# Nanobody replacements against UPF0342 protein KHY51_03425

The target is UPF0342 protein KHY51_03425 from Bacillota: MNVYDQAHGLAQAIKASEEYKQYDQAKKKIKDNEELENMIKDFQSKQFEMQAKQLSGGQLTPEDMAGVQQLYAILLKDPLAASYIEAEMRFSLMMKDVYEILGEATGMGDMLG

Starting nanobody, numbered sequentially along the chain: QVQLVESGGALVQPGGSLRLSCAASGFRDGLGNMRWYRQAPGKEREWVAYISRGGTSTSYEDSVKGRFTISRDDARNTVYLQMNSLKPEDTAVYYCAKRHLDPVLGWIMSWGQGTQVTVSS

Predicted structure:
């Protein structure tokens, strides 16, 4: 038994998961709509900006949050976008658990939270 | 919606003990991984202790090792910090913190309001 065999096994288990399948299906559906895909990318970029600000020691202000809140409200009106956002969240939560297991095992700490 | 509430801070003499509590509510993943931080007057907030989900892993900042113990009660969504052999240097506002996924804001760290610990004779 070696590390690379086990890593491939983990990758297969992730790809077989309901969380990944739902995420992958939702992602493929939004790629057929360039305008919607671009709105989702903008939303995710704003989310990343919030995380980056906290990591650099800043506090989130109402102004920081207003833009992302408005995009979220717009995206939720589209059933495909709403489905993608939910599926991406569920997949991200599963991956956080996987990374926590690896981080704990290696002593590298919980960099993902 | 999401909330972290620290309690148990007090004035205590050097060598004394305190137990801090942090009640979590509204989080989709329950208690999850939890951390304690502290901020002394005029200093930057510093990490103190970590406990993993399930409680299988803990770690501590060097100056508190052997004196502080982090623990959890998942049924009550509460994390604790047992502080023994307290020193004046431990005087600070203590915060619990949790990184979580918010559907609007994405991955963010949330903090409680803090509880004051003062070690003085």
């Amino acid at each position: 038994m070696n590390v690379y065999d086990q890593a491939h096994g983990l990758a297969q288990a992730i790809k077989a998961s309901e969380e990944y399948k739902q995420y992958d299906q939702a992602k493929k559906k939004i790629k057929d709509n360039e305008e919607l895909e671009n709105m989702i990318k903008d939303f995710q970029s704003k989310q990343f900006e919030m995380q980056a600000k906290q990591l650099s020691g800043g506090q989130l202000t109402p102004e920081d949050m207003a833009g992302v809140q408005q995009l979220y409200a717009i995206l939720l009106k589209d059933p495909l976008a709403a489905s993608y956002i939910e599926a991406e969240m569920r997949f991200s939560l599963m991956m956080k658990d996987v990374y926590e297991i690896l981080g704990e095992a290696t002593g590298m700490g919980d960099m993902l939270g | 919606q999401v909330q972290l509430v620290e309690s148990g801070g007090a004035l205590v003499q050097p060598g004394g003990s305190l137990r801090l509590s942090c009640a979590a509510s509204g989080f989709r993943d329950g208690l999850g991984n939890m951390r304690w931080y502290r901020q002394a007057p005029g200093k930057e907030r510093e990490w103190v202790a970590y406990i993993s989900r399930g409680g299988t892993s803990t770690s501590y900042e060097d100056s508190v090792k052997g004196r502080f113990t982090i623990s959890r009660d998942d049924a009550r969504n509460t994390v604790y910090l047992q502080m023994n052999s307290l020193k004046p240097e431990d005087t600070a506002v203590y915060y619990c913190a949790k990184r979580h996924l918010d559907p609007v804001l994405g991955w963010i760290m949330s903090w409680g309001q803090g509880t004051q610990v003062t070690v003085s004779s």

All structures and binding effects here are predictions from computed interfaces, not measurements.

## Trial 1: p.Arg53Tyr and p.Arg99Gly

In the starting binder, Arg53 (CDR2) forms a salt bridge with target Asp97, and Arg99 (CDR3) rests against target Gly113. Under p.Arg53Tyr and p.Arg99Gly, predicted binding is far worse. No reliable pose emerges, though removing two positive charges near an acidic surface is a plausible cause. The starting design remains the current lead.

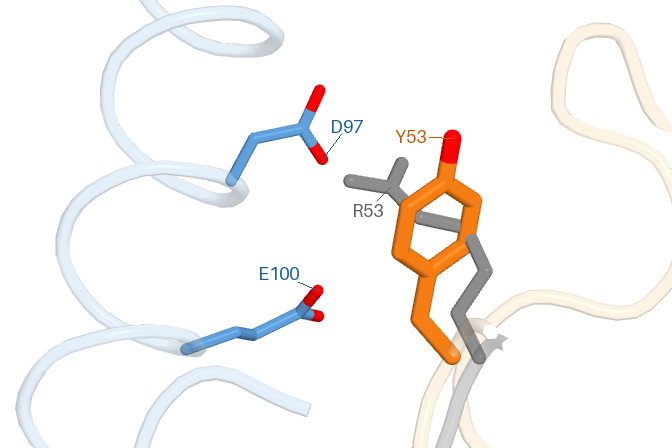
p.Arg53Tyr laid onto the earlier pose, with the old side chain gray, the new one orange, and target Asp97 and Glu100 blue. Only one of the repeated predictions is pictured each time, with dashes for its possible hydrogen bonds; a bond that most other predictions lack is treated as absent in the text.

## Trial 2: p.Arg28Phe and p.Gly106Asp

Binder Arg28 (CDR1) lies against target Leu93, while Gly106 (CDR3) grazes target Gln47. Once p.Arg28Phe and p.Gly106Asp are made, the binder is predicted to grip about as tightly as the current lead. Phe28 only brushes target Arg90, and Asp106 hydrogen-bonds to target Ser92 but sits near the like-charged Glu88. The pose shifts, with gains and losses that apparently cancel. Neither replacement is kept.

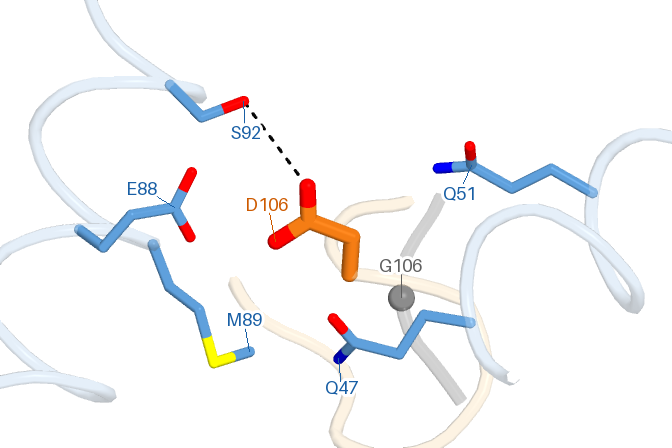
p.Gly106Asp with target Gln47, Glu88 and Ser92.

## Trial 3: p.Leu101Ile and p.Trp107Ile

In the binder's CDR3, Leu101 touches target Met89 and Leu93, and Trp107 touches target Ser92 and Lys96. After p.Leu101Ile and p.Trp107Ile, the binder shows a predicted gain in affinity, and both are carried forward. In a different pose, Ile101 adds target Arg90, while Ile107 adds target Leu93 and a backbone hydrogen bond to Gln51. Compact branched side chains may fit this helix more closely, though neither replacement is tested alone.

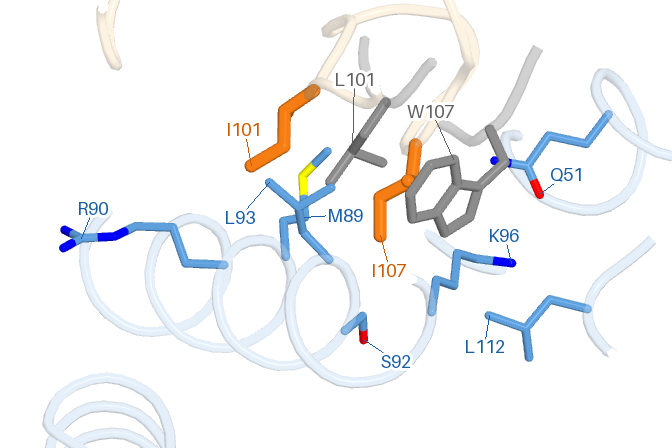
p.Trp107Ile and p.Leu101Ile with target Gln51, Met89, Arg90 and Leu93.

## Trial 4: p.Arg99Pro and p.Ile101Leu

Binder Arg99 now lies along target Leu93 and Lys96 and forms salt bridges with Asp97 and Glu100. Binder Ile101 covers target Met89, Arg90 and Leu93. The computed verdict on p.Arg99Pro with p.Ile101Leu is detrimental. Pro99 retains only target Leu93, and Leu101 loses target Arg90. Proline lacks arginine's reach and charge, which probably contributes.

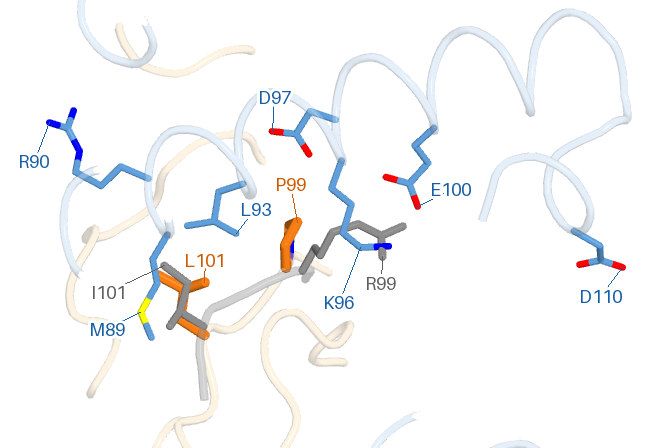
p.Arg99Pro and p.Ile101Leu with target Arg90, Leu93, Asp97 and Glu100.

## Trial 5: p.Ile101Glu and p.Ile107Tyr

Binder Ile101 and Ile107 share target Leu93 and between them span the helix from Met89 to Lys96. One would expect the variant with p.Ile101Glu and p.Ile107Tyr to bind far more weakly than the current lead. It cannot be placed with confidence. A charge on a largely nonpolar patch, a bulky ring, or both could be responsible.

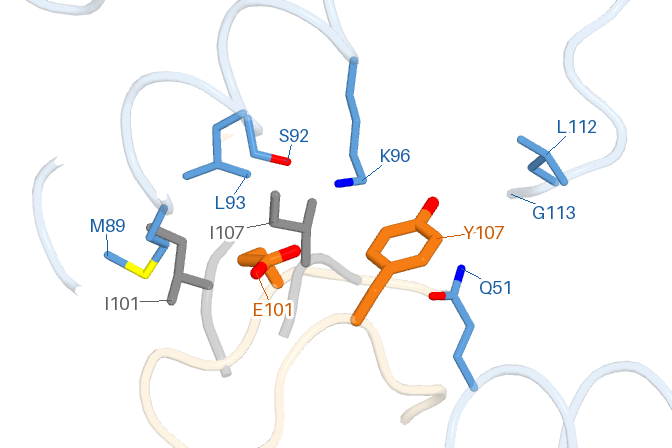
p.Ile107Tyr and p.Ile101Glu with target Met89, Ser92, Leu93 and Lys96.

## Trial 6: p.Arg99Asn and p.Ile107Leu

Binder Arg99 pairs with target Asp97 and Glu100, and Ile107 sits on target Ser92, Leu93 and Lys96. Under p.Arg99Asn and p.Ile107Leu, modelled binding is worse. Asn99 reaches both acids through hydrogen bonds instead of salt bridges, and Leu107 keeps the backbone bond to target Gln51 but loses Ser92. Lost charge and looser packing may both matter.

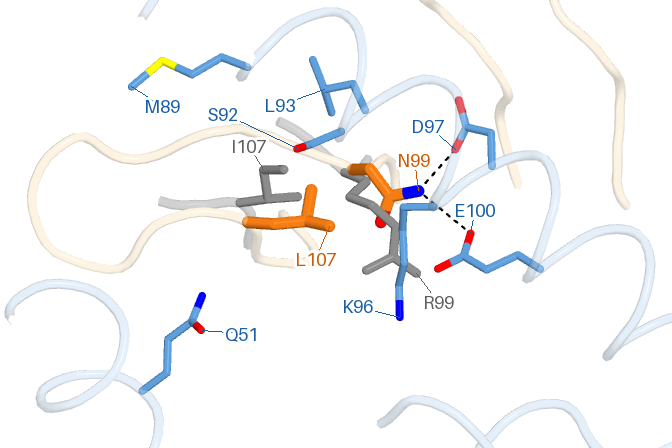
p.Arg99Asn and p.Ile107Leu with target Ser92, Asp97 and Glu100.

## Trial 7: p.Asn33Arg

Binder Asn33 (CDR1) hydrogen-bonds to target Asp97. Once p.Asn33Arg is made, the predicted grip is far looser than the current lead's. Arg33 gains a salt bridge to that aspartate, but binder Arg99 ends up near the positive target Lys96, and contacts with target Glu104 and Arg90 disappear. The long side chain probably disturbs its neighbours more than its new bridge repays.

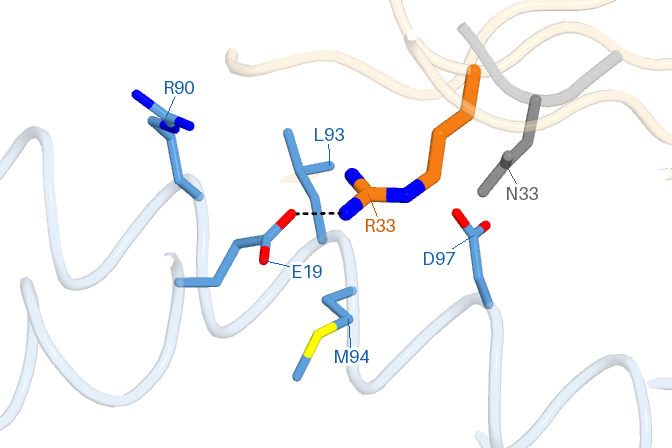
p.Asn33Arg with target Arg90, Leu93 and Asp97.

## Trial 8: p.Gly30Asn and p.Val104Leu

Binder Gly30 (CDR1) has no lasting target contact, while Val104 (CDR3) touches target Met65 and Gln69. After p.Gly30Asn and p.Val104Leu, computed affinity rises, and this variant becomes the current lead. Leu104 adds target Tyr72 and a backbone hydrogen bond to Gln47, while Asn30 finds no steady partner. Leucine's longer reach is a plausible explanation, but the two effects are not separated.

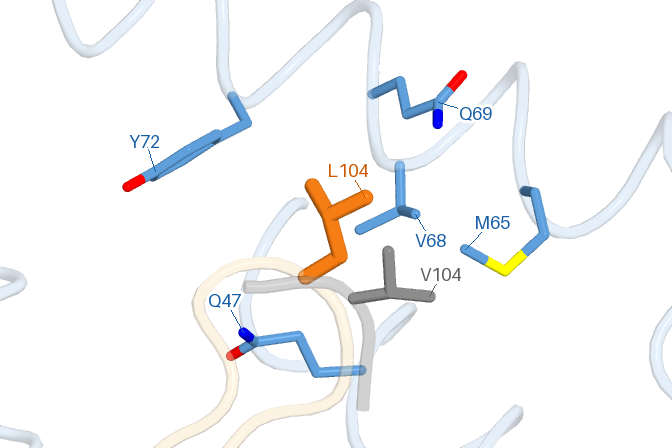
p.Val104Leu with target Gln47, Met65, Gln69 and Tyr72.

## Trial 9: p.Arg53Lys and p.Ile101Phe

Binder Arg53 now only skims target Glu19, and Ile101 rests on target Met89, Arg90 and Leu93. The predicted effect of p.Arg53Lys with p.Ile101Phe is inconsequential, and neither is kept. Lys53 has no stable contact. Phe101 meets target Tyr72 and Met89, while binder Leu104 lets go of target Gln47, Gln69 and Tyr72, so the ring seems to trade one set of contacts for another.

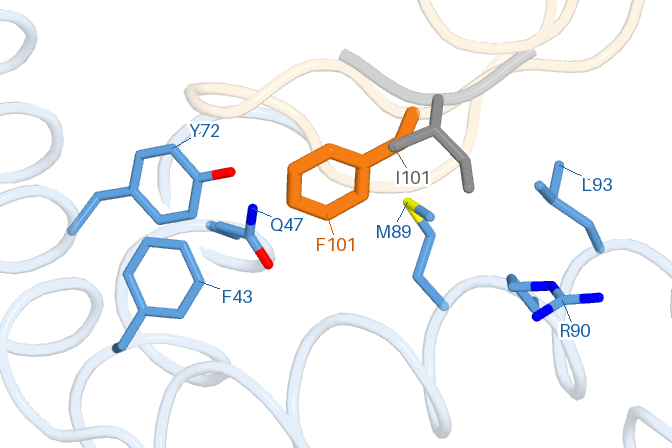
p.Ile101Phe with target Tyr72, Met89, Arg90 and Leu93.

## Trial 10: p.Arg35His and p.Ile101Phe

Binder Arg35 (CDR1) forms salt bridges with target Asp97 and Glu100, and Ile101 occupies its patch around target Met89. With p.Arg35His and p.Ile101Phe, one would expect far weaker binding. The variant has no dependable pose. Since Phe101 is tolerated in trial 9, suspicion falls on the shorter, mostly neutral histidine.

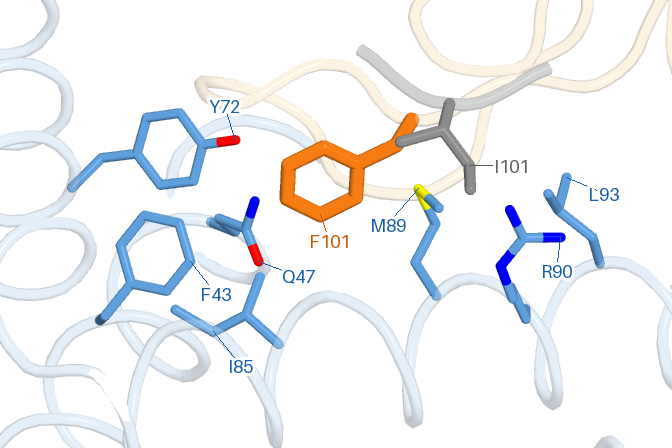
p.Ile101Phe with target Phe43, Tyr72 and Met89.

## Trial 11: p.Leu105Tyr

Binder Leu105 (CDR3) nestles against target Met50 and Met65, with a backbone hydrogen bond to Gln51. Under p.Leu105Tyr, predicted binding is worse. Tyr105 keeps that bond and target Met50 but exchanges Met65 for Gln54 and Leu60, while binder Leu104 loses target Tyr72. The larger ring may unseat the loop tip.

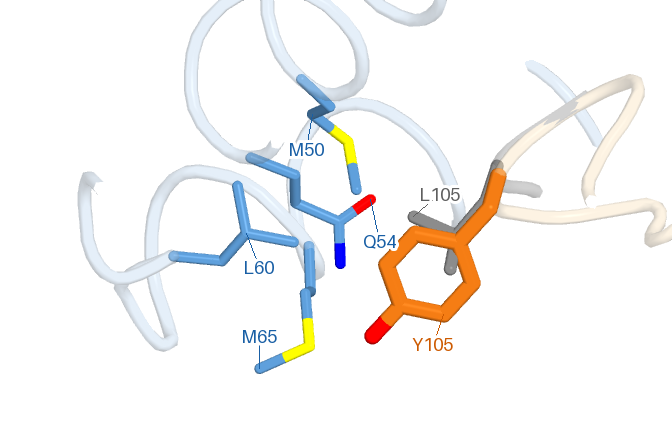
p.Leu105Tyr with target Met50, Gln54, Leu60 and Met65.

## Trial 12: p.Leu105Ser and p.Ile107Tyr

Binder Leu105 contacts target Met50 and Met65, and Ile107 contacts target Ser92, Leu93 and Lys96. Once p.Leu105Ser and p.Ile107Tyr are made, the binder is expected to grip far more loosely. No trustworthy pose is available to explain this. Serine offers little nonpolar surface, and Tyr107, shared with trial 5, may fit poorly.

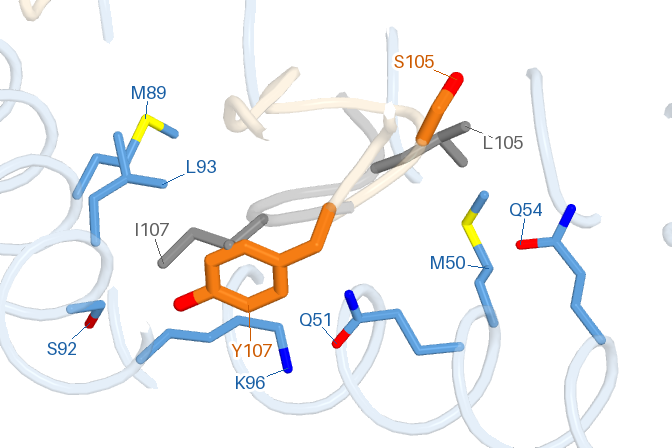
p.Ile107Tyr and p.Leu105Ser with target Met50, Gln51, Ser92 and Leu93.

## Trial 13: p.Leu104Val and p.Met109Tyr

Binder Leu104 engages target Gln47, Met65, Gln69 and Tyr72, while Met109 (CDR3) scarcely reaches target Glu100. After p.Leu104Val and p.Met109Tyr, predicted affinity is roughly level with the current lead, which stays. Val104 gives up target Gln47 and Tyr72 but picks up Met50. Tyr109 leans on target Glu100 and hydrogen-bonds to it, possibly offsetting a loss at the loop tip.

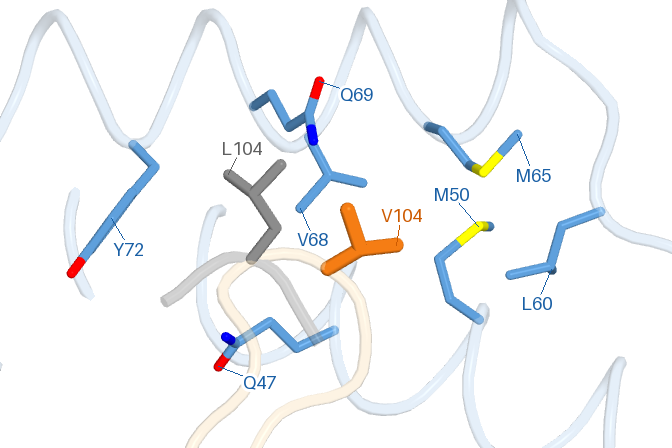
p.Leu104Val with target Gln47, Met50, Met65 and Tyr72.

## Trial 14: p.His100Phe and p.Met109Lys

Binder His100 and Met109, both in CDR3, make glancing contact with target Leu93 and Glu100 respectively. The computed verdict on p.His100Phe with p.Met109Lys is neutral, and neither is retained. Phe100 stays peripheral, and Lys109 forms salt bridges with target Glu100 and Asp110. The cost of stripping water from these charges may cancel the benefit.

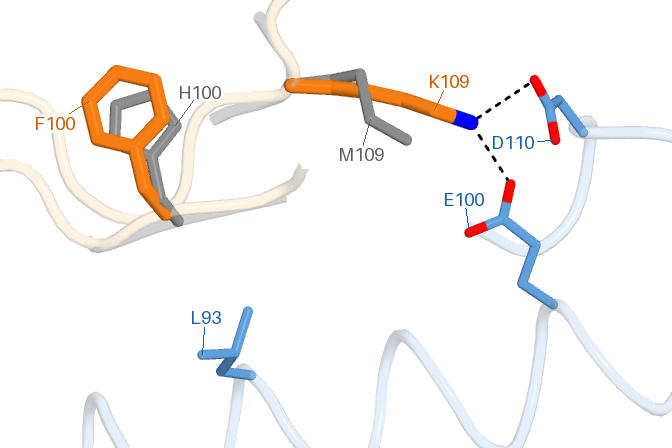
p.Met109Lys and p.His100Phe with target Leu93, Glu100 and Asp110.

## Trial 15: p.Asp102Thr and p.Gly106Val

Binder Asp102 and Gly106 in CDR3 lightly touch target Gln47 and Met89, the glycine also brushing Gln51. One would expect p.Asp102Thr with p.Gly106Val to weaken binding greatly. No clear pose results, and such slight contacts do not explain the loss. Either original residue may help shape the loop.

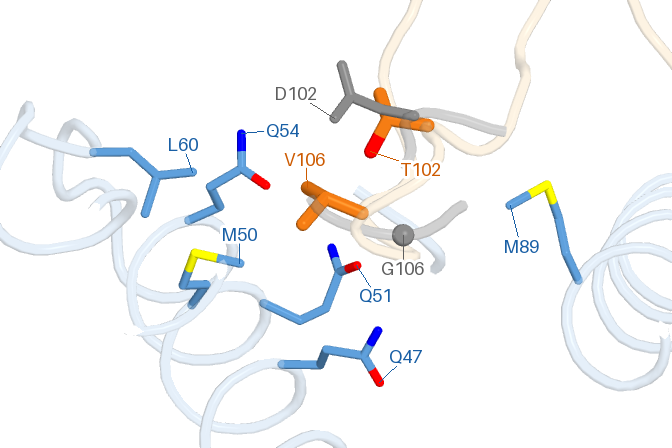
p.Gly106Val and p.Asp102Thr with target Gln47, Gln51 and Met89.

## Trial 16: p.Met109Ile

Binder Met109 has only its marginal contact with target Glu100. Under p.Met109Ile, predicted binding is better, and the replacement joins the current lead. Ile109 settles against target Leu112. Binder Arg35 regains a salt bridge to target Glu104, while binder Arg99 loses its bridge to target Asp97. The same exchange occurs without benefit in trial 14, so the nonpolar contact is the likelier cause.

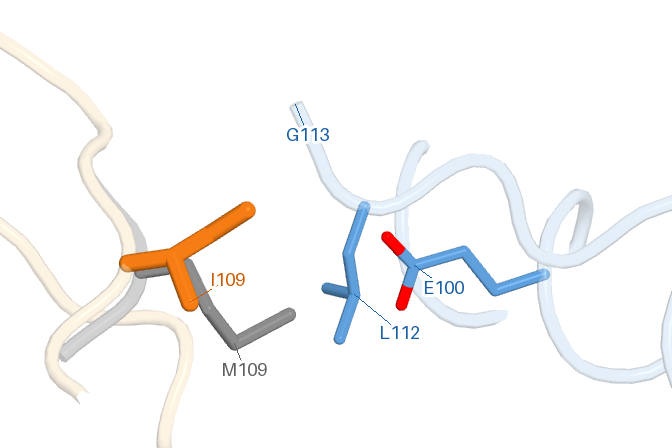
p.Met109Ile with target Glu100, Leu112 and Gly113.

## Trial 17: p.Asn33Ser and p.Ile101Leu

Binder Asn33 presses against target Asp97 and hydrogen-bonds to it, and Ile101 touches target Met89, Arg90 and Leu93. After p.Asn33Ser and p.Ile101Leu, the binder shows a large predicted loss in affinity. Ser33 keeps the hydrogen bond and Leu101 keeps the same partners. Some packing on target Asp97 and Glu104 is lost, which hardly explains so large a drop.

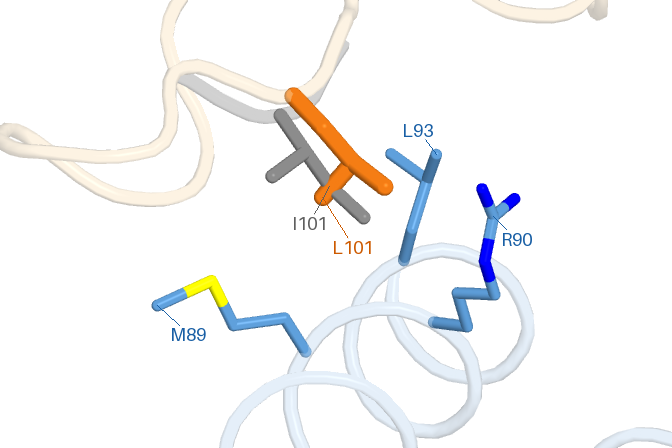
p.Ile101Leu with target Met89, Arg90 and Leu93.

## Trial 18: p.Arg35Asn

Binder Arg35 forms salt bridges with target Asp97, Glu100 and Glu104. The predicted verdict on p.Arg35Asn is strongly detrimental. Asn35 makes no sustained contact, and binder Tyr50 loses its hydrogen bond to target Asp97. A short, neutral side chain apparently can neither reach this acidic cluster nor balance its charge.

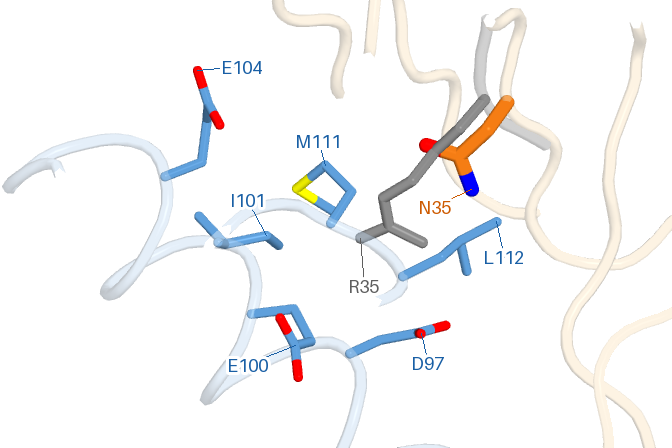
p.Arg35Asn with target Asp97, Glu100 and Glu104.

## Final design: p.Gly30Asn, p.Leu101Ile, p.Val104Leu, p.Trp107Ile and p.Met109Ile

The best design comes from trial 16 and includes the replacements from trials 3 and 8. It is predicted to bind far better than the starting nanobody, with moderate confidence in the modelled interface.

Final sequence: QVQLVESGGALVQPGGSLRLSCAASGFRDNLGNMRWYRQAPGKEREWVAYISRGGTSTSYEDSVKGRFTISRDDARNTVYLQMNSLKPEDTAVYYCAKRHIDPLLGIIISWGQGTQVTVSS

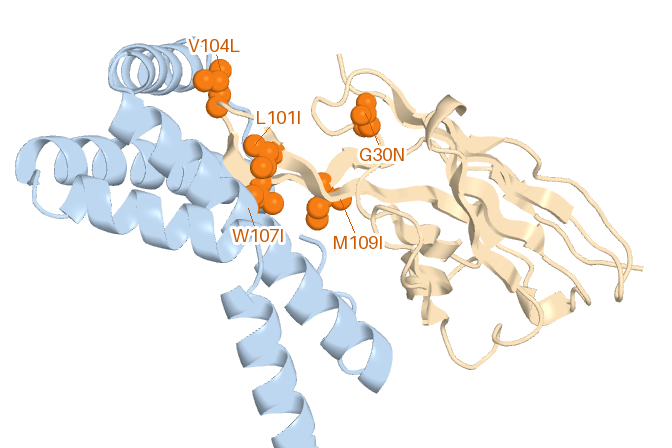
The final complex, with the target pale blue, the binder pale orange and side chains that differ from the start as orange spheres.

## What the target wants from a binder

The predictions favor long, positive side chains facing target Asp97, Glu100 and Glu104. Binder Arg35 has the clearest support, with Arg99 supported only by paired replacements. Extra charge is not automatically useful: binder position 33 fares much better with asparagine than arginine, and the Lys109 variant gains nothing.

Along CDR3, the predictions favor medium-sized aliphatic side chains. Binder Ile101 and Ile107 cover the helix around target Leu93, Leu104 reaches target Met65 and Tyr72, Leu105 meets target Met50 and Met65, and Ile109 rests on target Leu112. The loop's backbone also hydrogen-bonds to target Gln47 and Gln51.

Single replacements argue against Asn35, Arg33 and Tyr105 in the binder. Paired replacements suggest, less certainly, avoiding loss of Arg99, a charge at 101, serine at 33 or 105, leucine at 101, tyrosine at 107, and Thr102 together with Val106.